The starting design is a 119-residue nanobody that sits against a HEPN domain-containing protein from Persephonella, meeting both helices and loops.

Target: MREDLITLAERELNEVATLLNESFCDDGLVFHHLRNGVLYLLKALAEEYNLDYEGIESISDLVALIERKTTVKFPEYMQSIIDLEDIMVPDDCTTSICYDPEMYGDILDAVENLKEFVEKEIESL

Starting design: EVQLVESGGGVVQPGGSLRLSCAASGSVDNVRSMAWYRQAPGKQRELVALITSRGFTLSADSVKGRFTISRVNAKDTVYLQMNSLRPEDTALYYCYMKKREGHHNLDYWGQGTLVTVSS

Backbone model:
Amino acid sequence: MREDLITLAERELNEVATLLNESFCDDGLVFHHLRNGVLYLLKALAEEYNLDYEGIESISDLVALIERKTTVKFPEYMQSIIDLEDIMVPDDCTTSICYDPEMYGDILDAVENLKEFVEKEIESL
Amino acid sequence: EVQLVESGGGVVQPGGSLRLSCAASGSVDNVRSMAWYRQAPGKQRELVALITSRGFTLSADSVKGRFTISRVNAKDTVYLQMNSLRPEDTALYYCYMKKREGHHNLDYWGQGTLVTVSS
């Protein structure tokens, strides 16, 4: 199950890279895939620590669960990733968000750092 | 409970400017983001601009470079500076707030303020 979660995370993050290579405004797809990738990474870490994350679908709640139940302390960039959920659009609304290299670059860097962090934590157990 | 009150809408000529404001009242603890949405007749409500509690901002492609969202931290008041207005910006503009209480996100909407851009 853990191996499947990392594979799912990689698939979501590869989709983000594909969408950004097209250099266009999306309808929230980049943020959607990015969030899913982060959720899979956090669930993989939670599963490695044998934590019960059933029904948790929020980045902030998963971070809180892991930090509350383990000695893991996420680096400061994790706050930028948590903020990703604050920009998600309600279902009955639409959007056209254009790629901003400075904005996306910072978030993408944070997510890559998180992937490395999660993989390192899992390896050390 | 939160109430959002918009102001600053009106009629303006193409190329003109308006500044919308949204004041929040009631419990404003744990605000995650505030935003402006708009809805023109016959269209779906769409995001115009958003600002998070940490000050991160983004805006829709259709208004990028023309509209700027900002926030006054001391009052939990959000503004939308609208420059170079075009007829297609005509819409009812809604203030939106996302708030976190426990494990739940709560969405709050204002009543809207009308912006009409016509010559």

Residues are numbered sequentially along each chain, with no antibody numbering scheme. Every structure and binding outcome here is computed, and nothing is measured.

The binder's Arg32 (CDR1) forms salt bridges with target Asp83 and Asp86, and Arg54 (CDR2) also pairs with Asp83. Leu50, Phe56 and Leu58 of CDR2 gather around target Ile87. In CDR3, Lys98 hydrogen-bonds to the target backbone, while Arg100 and His103 engage target Asp61. Framework residues line the target loop from Pro90 to Cys98.

In trial 1, R32Y+S33H+L58I appears to compromise predicted binding severely. Arg32 gives up its salt bridges, Ser33 its hydrogen-bonding hydroxyl beside target Asp86, and Leu58 changes shape against target Ile87 and Ile97. The variant cannot be placed reliably, so lost charge pairing is only a possible cause.

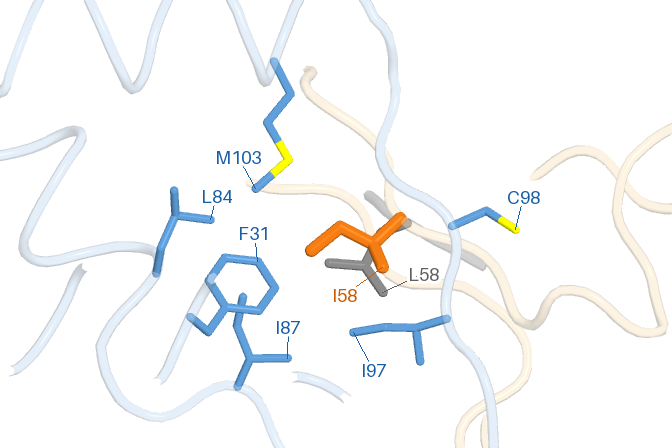
L58I near target Ile87 and Ile97, with the old side chain gray, the new one orange and target residues blue. The close-ups each come from a single predicted structure, whose polar contacts are dashed; the discussion ignores those that don't recur across predictions.

Under trial 2's R32M+L50F+R54K, interaction with the target is expected to be strongly disfavoured. Methionine cannot form Arg32's salt bridges, phenylalanine adds bulk against target Ile87, and lysine offers target Asp83 fewer hydrogen-bond donors. No dependable structure emerges to separate these effects.

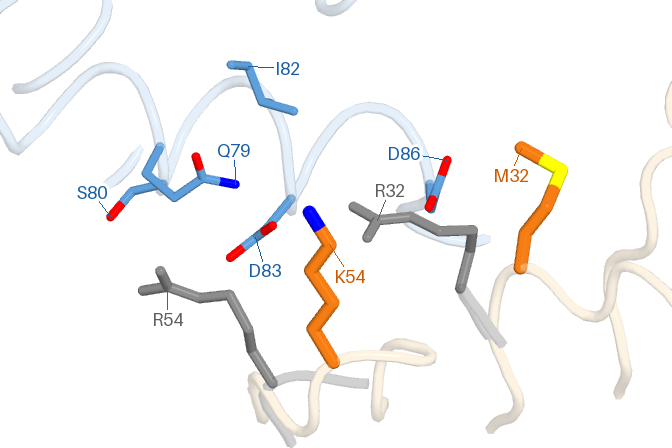
R32M and R54K beside target Gln79, Asp83 and Asp86.

In trial 3, R32G+L50D+L58F, the modelled bond with the target is far weaker than in the starting design. Glycine removes a positive charge, aspartate puts a negative one against hydrophobic target Ile87, and phenylalanine enlarges another Ile87 contact. The first two plausibly suit this acidic, partly greasy surface poorly, though the new contacts are unknown.

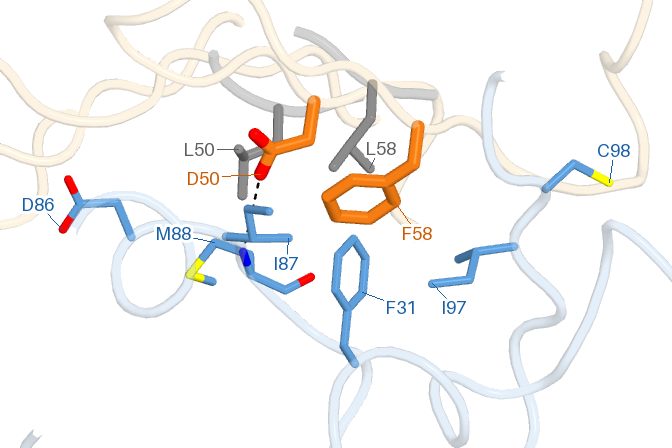
L58F and L50D around target Phe31, Asp86, Ile87 and Ile97.

In trial 4, R54G+Y96F strengthens predicted binding. Gly54 only grazes target Asp83, giving up arginine's salt bridge and its packing against target Gln79. In CDR3, Phe96 keeps tyrosine's contact with target Pro90, so that packing needs no hydroxyl. Binder Phe56 also gains target Ile107, while Lys98 loses a backbone hydrogen bond. These contacts do not clearly explain the gain. Both mutations carry forward.

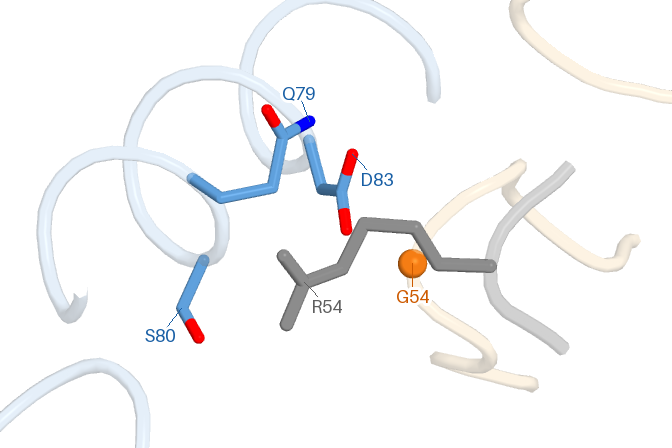
R54G beside target Gln79, Ser80 and Asp83.

Trial 5's S33A+G54R+F56R is predicted to make a tighter binder than the best design so far. Ala33 drops the hydrogen bond to target Asp86, while the restored Arg54 regains Asp83 and bonds to the Gln79 backbone. Phe56 had offered only packing, against target Ile87, Met103 and Ile107. Arg56 still lies against Ile107, but also bridges Asp83 and Asp106 and bonds to the Met103 backbone. A long chain with a charged tip seems well suited to this mixed patch, although no mutation is tested alone. All three are kept.

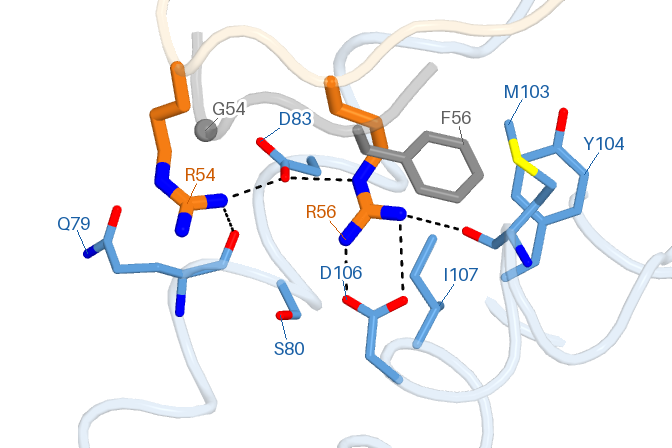
F56R and G54R among target Gln79, Asp83, Asp106 and Ile107.

As for T52S+G55P in trial 6, the binder ends up binding worse in the prediction. Thr52 in CDR2 brushes target Asp83, Asp86 and Ile87, whereas serine makes no lasting contact. Neither glycine nor proline at 55 engages the target. Binder Arg54 loses its bond to target Gln79, and Leu58 its contact with target Phe31, suggesting a small rearrangement of CDR2.

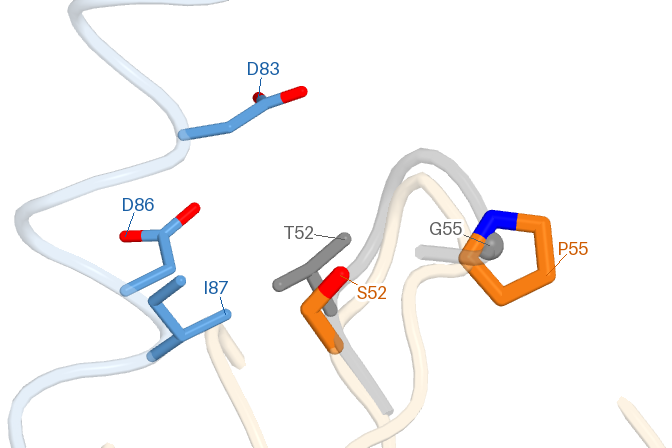
T52S and G55P near target Asp83, Asp86 and Ile87.

In trial 7, L50W+H103Y appears to damage computed binding badly. Trp50 trades leucine's packing against target Ile87 for contact with Met88 and a hydrogen bond to the Asp86 backbone. Tyr103 loses histidine's hydrogen bond to target Asp61. Framework Tyr37 also comes away from target Val89, Pro90 and Cys93, so the larger rings may disturb how the binder seats.

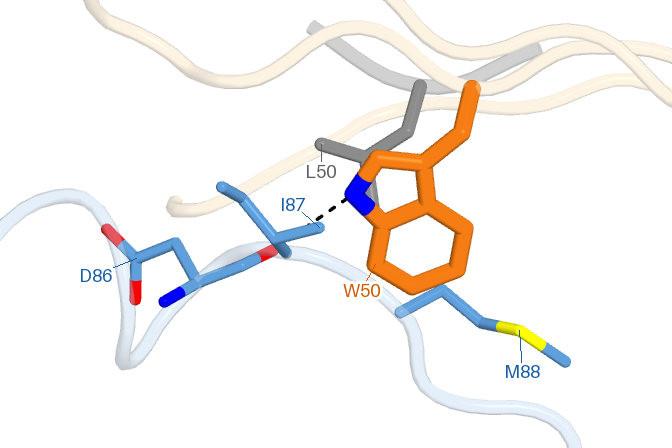
L50W beside target Asp86, Ile87 and Met88.

With R32K+R54Q in trial 8, the interaction is predicted to be heavily disfavoured. Arg32 had paired with target Asp86, and Arg54 with Asp83. Lysine keeps the charge and glutamine does not, and the variant finds no convincing placement. Since trial 4 tolerates losing Arg54, suspicion falls on position 32, where arginine's broad guanidinium group may matter.

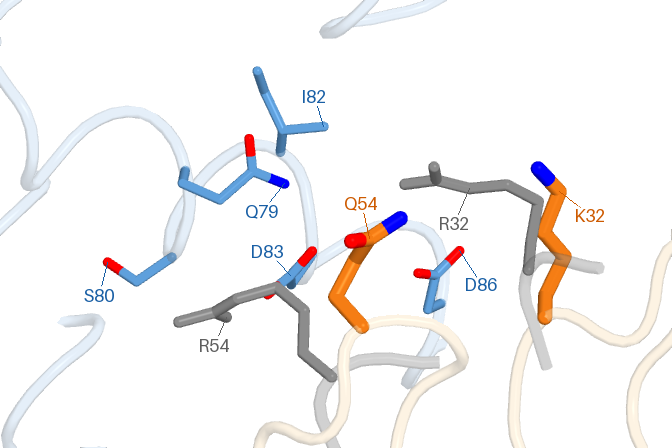
R54Q and R32K facing target Gln79, Asp83 and Asp86.

In trial 9, R54N+K98W, the computed bond is much weaker than in the best design so far. Asparagine cannot replace Arg54's salt bridge to target Asp83, and tryptophan puts a large neutral ring where Lys98 lightly meets target Asp86 and Met88. Lost charge or crowding could be responsible, but the structure is too uncertain to say.

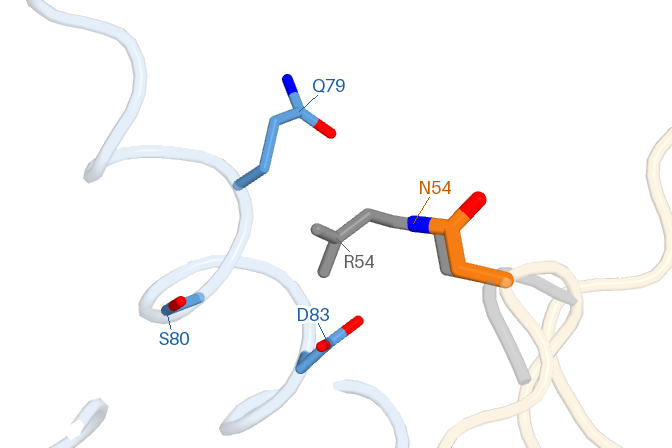
R54N near target Gln79, Ser80 and Asp83, with the variant laid onto the earlier design's pose.

Trial 10's R32K+R56N+S59T is expected to give a far looser binder. Lysine again replaces the arginine at target Asp86, and short, neutral Asn56 cannot form salt bridges with target Asp83 and Asp106. Ser59 had only skimmed the target around Ile97. With no trustworthy complex to inspect, the two lost arginines are the likelier culprits.

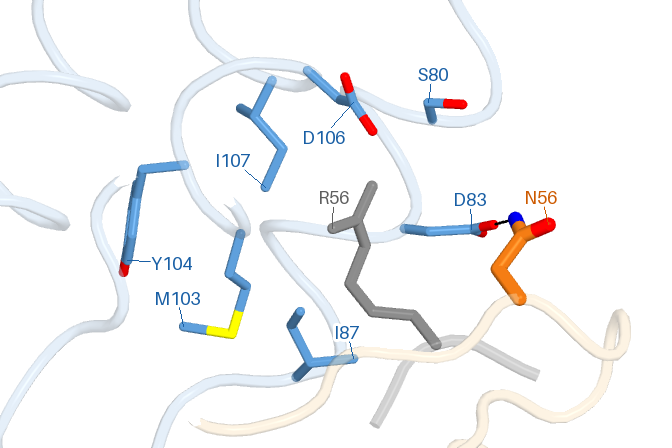
R56N among target Asp83, Met103, Asp106 and Ile107.

As for G55P+L58R+D107E in trial 11, the modelled binder ends up binding better. Leu58 had rested against target Phe31, Ile87 and Ile97. Arg58 keeps Phe31, adds salt bridges to Asp27 and Asp92, and bonds to the backbones of Ile87 and Asp92, apparently reaching polar partners that leucine cannot use. In CDR3, the longer Glu107 settles against target Pro90, which aspartate hardly reached. Pro55 makes no stable contact. The framework adjusts too: Arg45 pairs with target Asp91 and Tyr37 bonds to the Pro90 backbone, while Gln44 loses its bond to Asp92. All three mutations carry forward as a group.

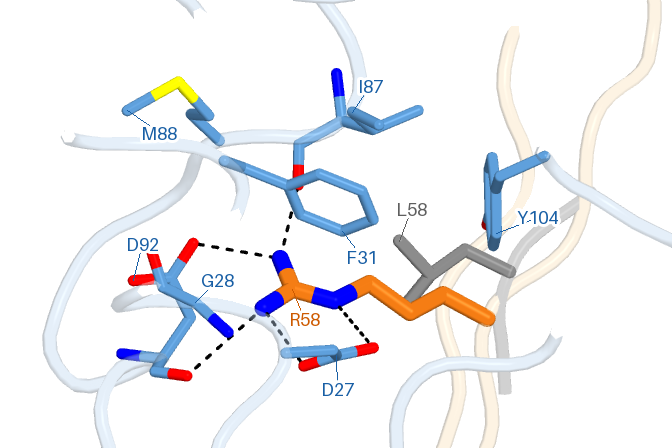
L58R among target Asp27, Phe31, Ile87 and Asp92.

In trial 12, H103Y+E107D appears to reduce predicted binding sharply. Tyr103 still touches target Asp61 but loses the hydrogen bond, and Asp107 largely withdraws from target Pro90. The binder's own Asp61 and Lys98 also lose bonds to the target backbone. As in trial 7, tyrosine seems a poor substitute for histidine, though neither trial isolates it.

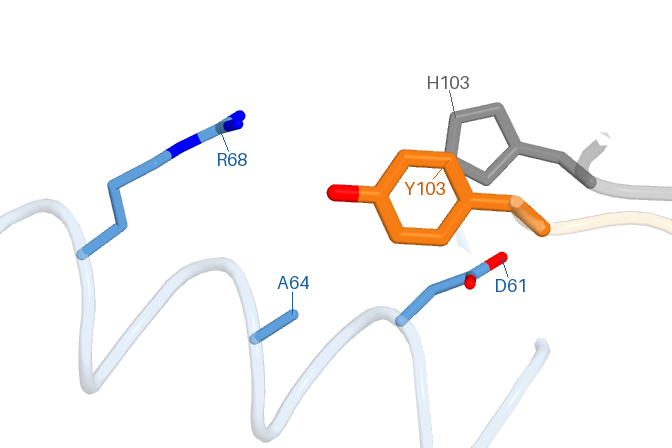
H103Y beside target Asp61, Ala64 and Arg68.

Under A33I+R54G+R58A in trial 13, the modelled interaction is strongly disfavoured. Isoleucine adds bulk near target Asp86, Gly54 forfeits the salt bridge to Asp83, and Ala58 cannot pair with Asp27 or Asp92. No clear binding arrangement is found. Gly54 was tolerated earlier, which points tentatively to the other two mutations.

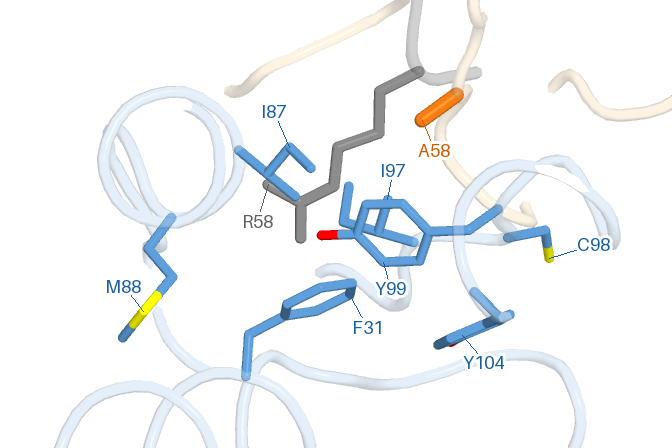
R58A near target Phe31, Ile87 and Ile97.

In trial 14, T57R+R58M+K98H, the predicted bond is far weaker than in the best design so far. Arg57 loses threonine's backbone hydrogen bond to target Tyr104 and only grazes Met103. Met58 lies against target Ile87 and Met103 without salt bridges. His98 touches target Met88 but lacks lysine's bonds to the backbones of Glu85, Asp86 and Met88. The binder shifts, plausibly because these polar anchors are gone.

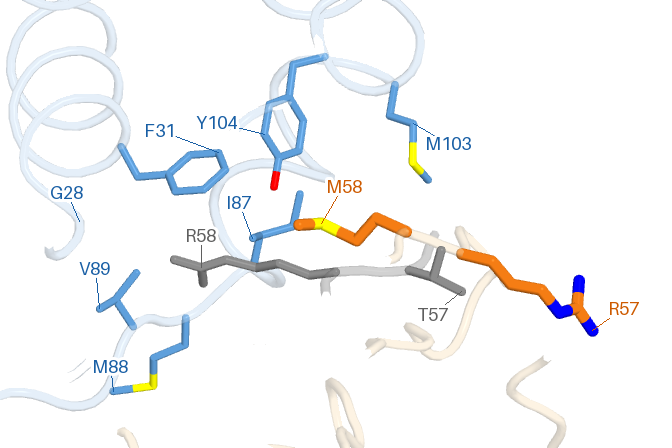
R58M and T57R near target Phe31, Ile87, Met103 and Tyr104.

Trial 15's L50W+R54K+R58K is predicted to make a much looser binder, which sits in a different orientation. Trp50 keeps target Ile87 but loses Val89, Lys54 keeps target Gln79 but loses Asp83, and Lys58 finds no consistent partner. Net charge is unchanged, so side-chain shape and hydrogen-bond geometry probably matter.

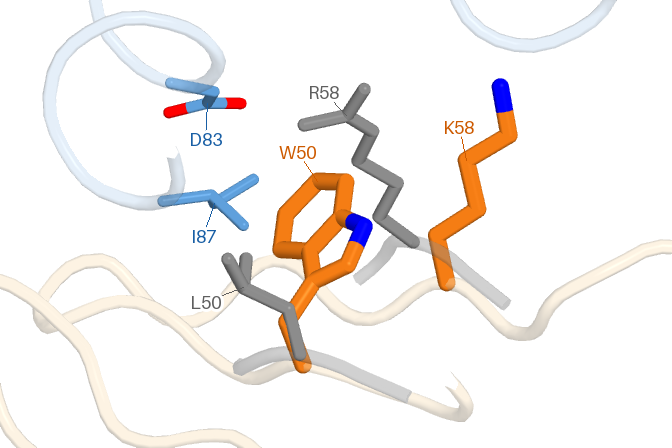
R58K and L50W near target Asp83 and Ile87, with the old binder laid onto the new pose.

The best design overall comes from trial 11. It carries S33A+G55P+F56R+L58R+Y96F+D107E, has a confidently modelled interface, and is predicted to bind far better than the start.

Final design: EVQLVESGGGVVQPGGSLRLSCAASGSVDNVRAMAWYRQAPGKQRELVALITSRPRTRSADSVKGRFTISRVNAKDTVYLQMNSLRPEDTALYYCFMKKREGHHNLEYWGQGTLVTVSS

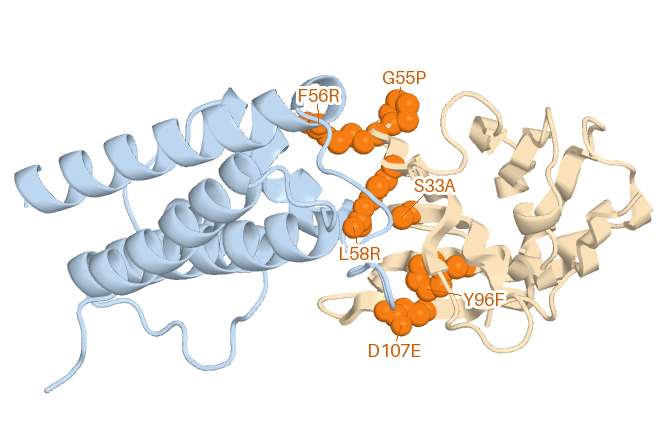
The whole final complex, with the target pale blue, the binder pale orange and side chains that differ from the start as orange spheres.

Against this target, the predictions favour arginines that pack along the surface and end at aspartates: binder Arg32 at target Asp86, Arg56 at Asp83 and Asp106, and Arg58 at Asp27 and Asp92. Arg54 adds a bridge to Asp83 but seems less essential. They also favour a modest hydrophobic side chain, leucine, at binder position 50 against target Ile87 and Val89, and aromatic rings at 37, 96 and 109 around target Pro90, joined by Glu107. In CDR3, Lys98 supplies hydrogen bonds to the target backbone, while Arg100 and His103 hold target Asp61.

The changes to avoid, all judged from combined mutations, are replacing Arg32 or Arg58 even with lysine, shortening Arg56 to a neutral residue, putting bulk or negative charge at 50, and placing a ring at 98 or tyrosine at 103.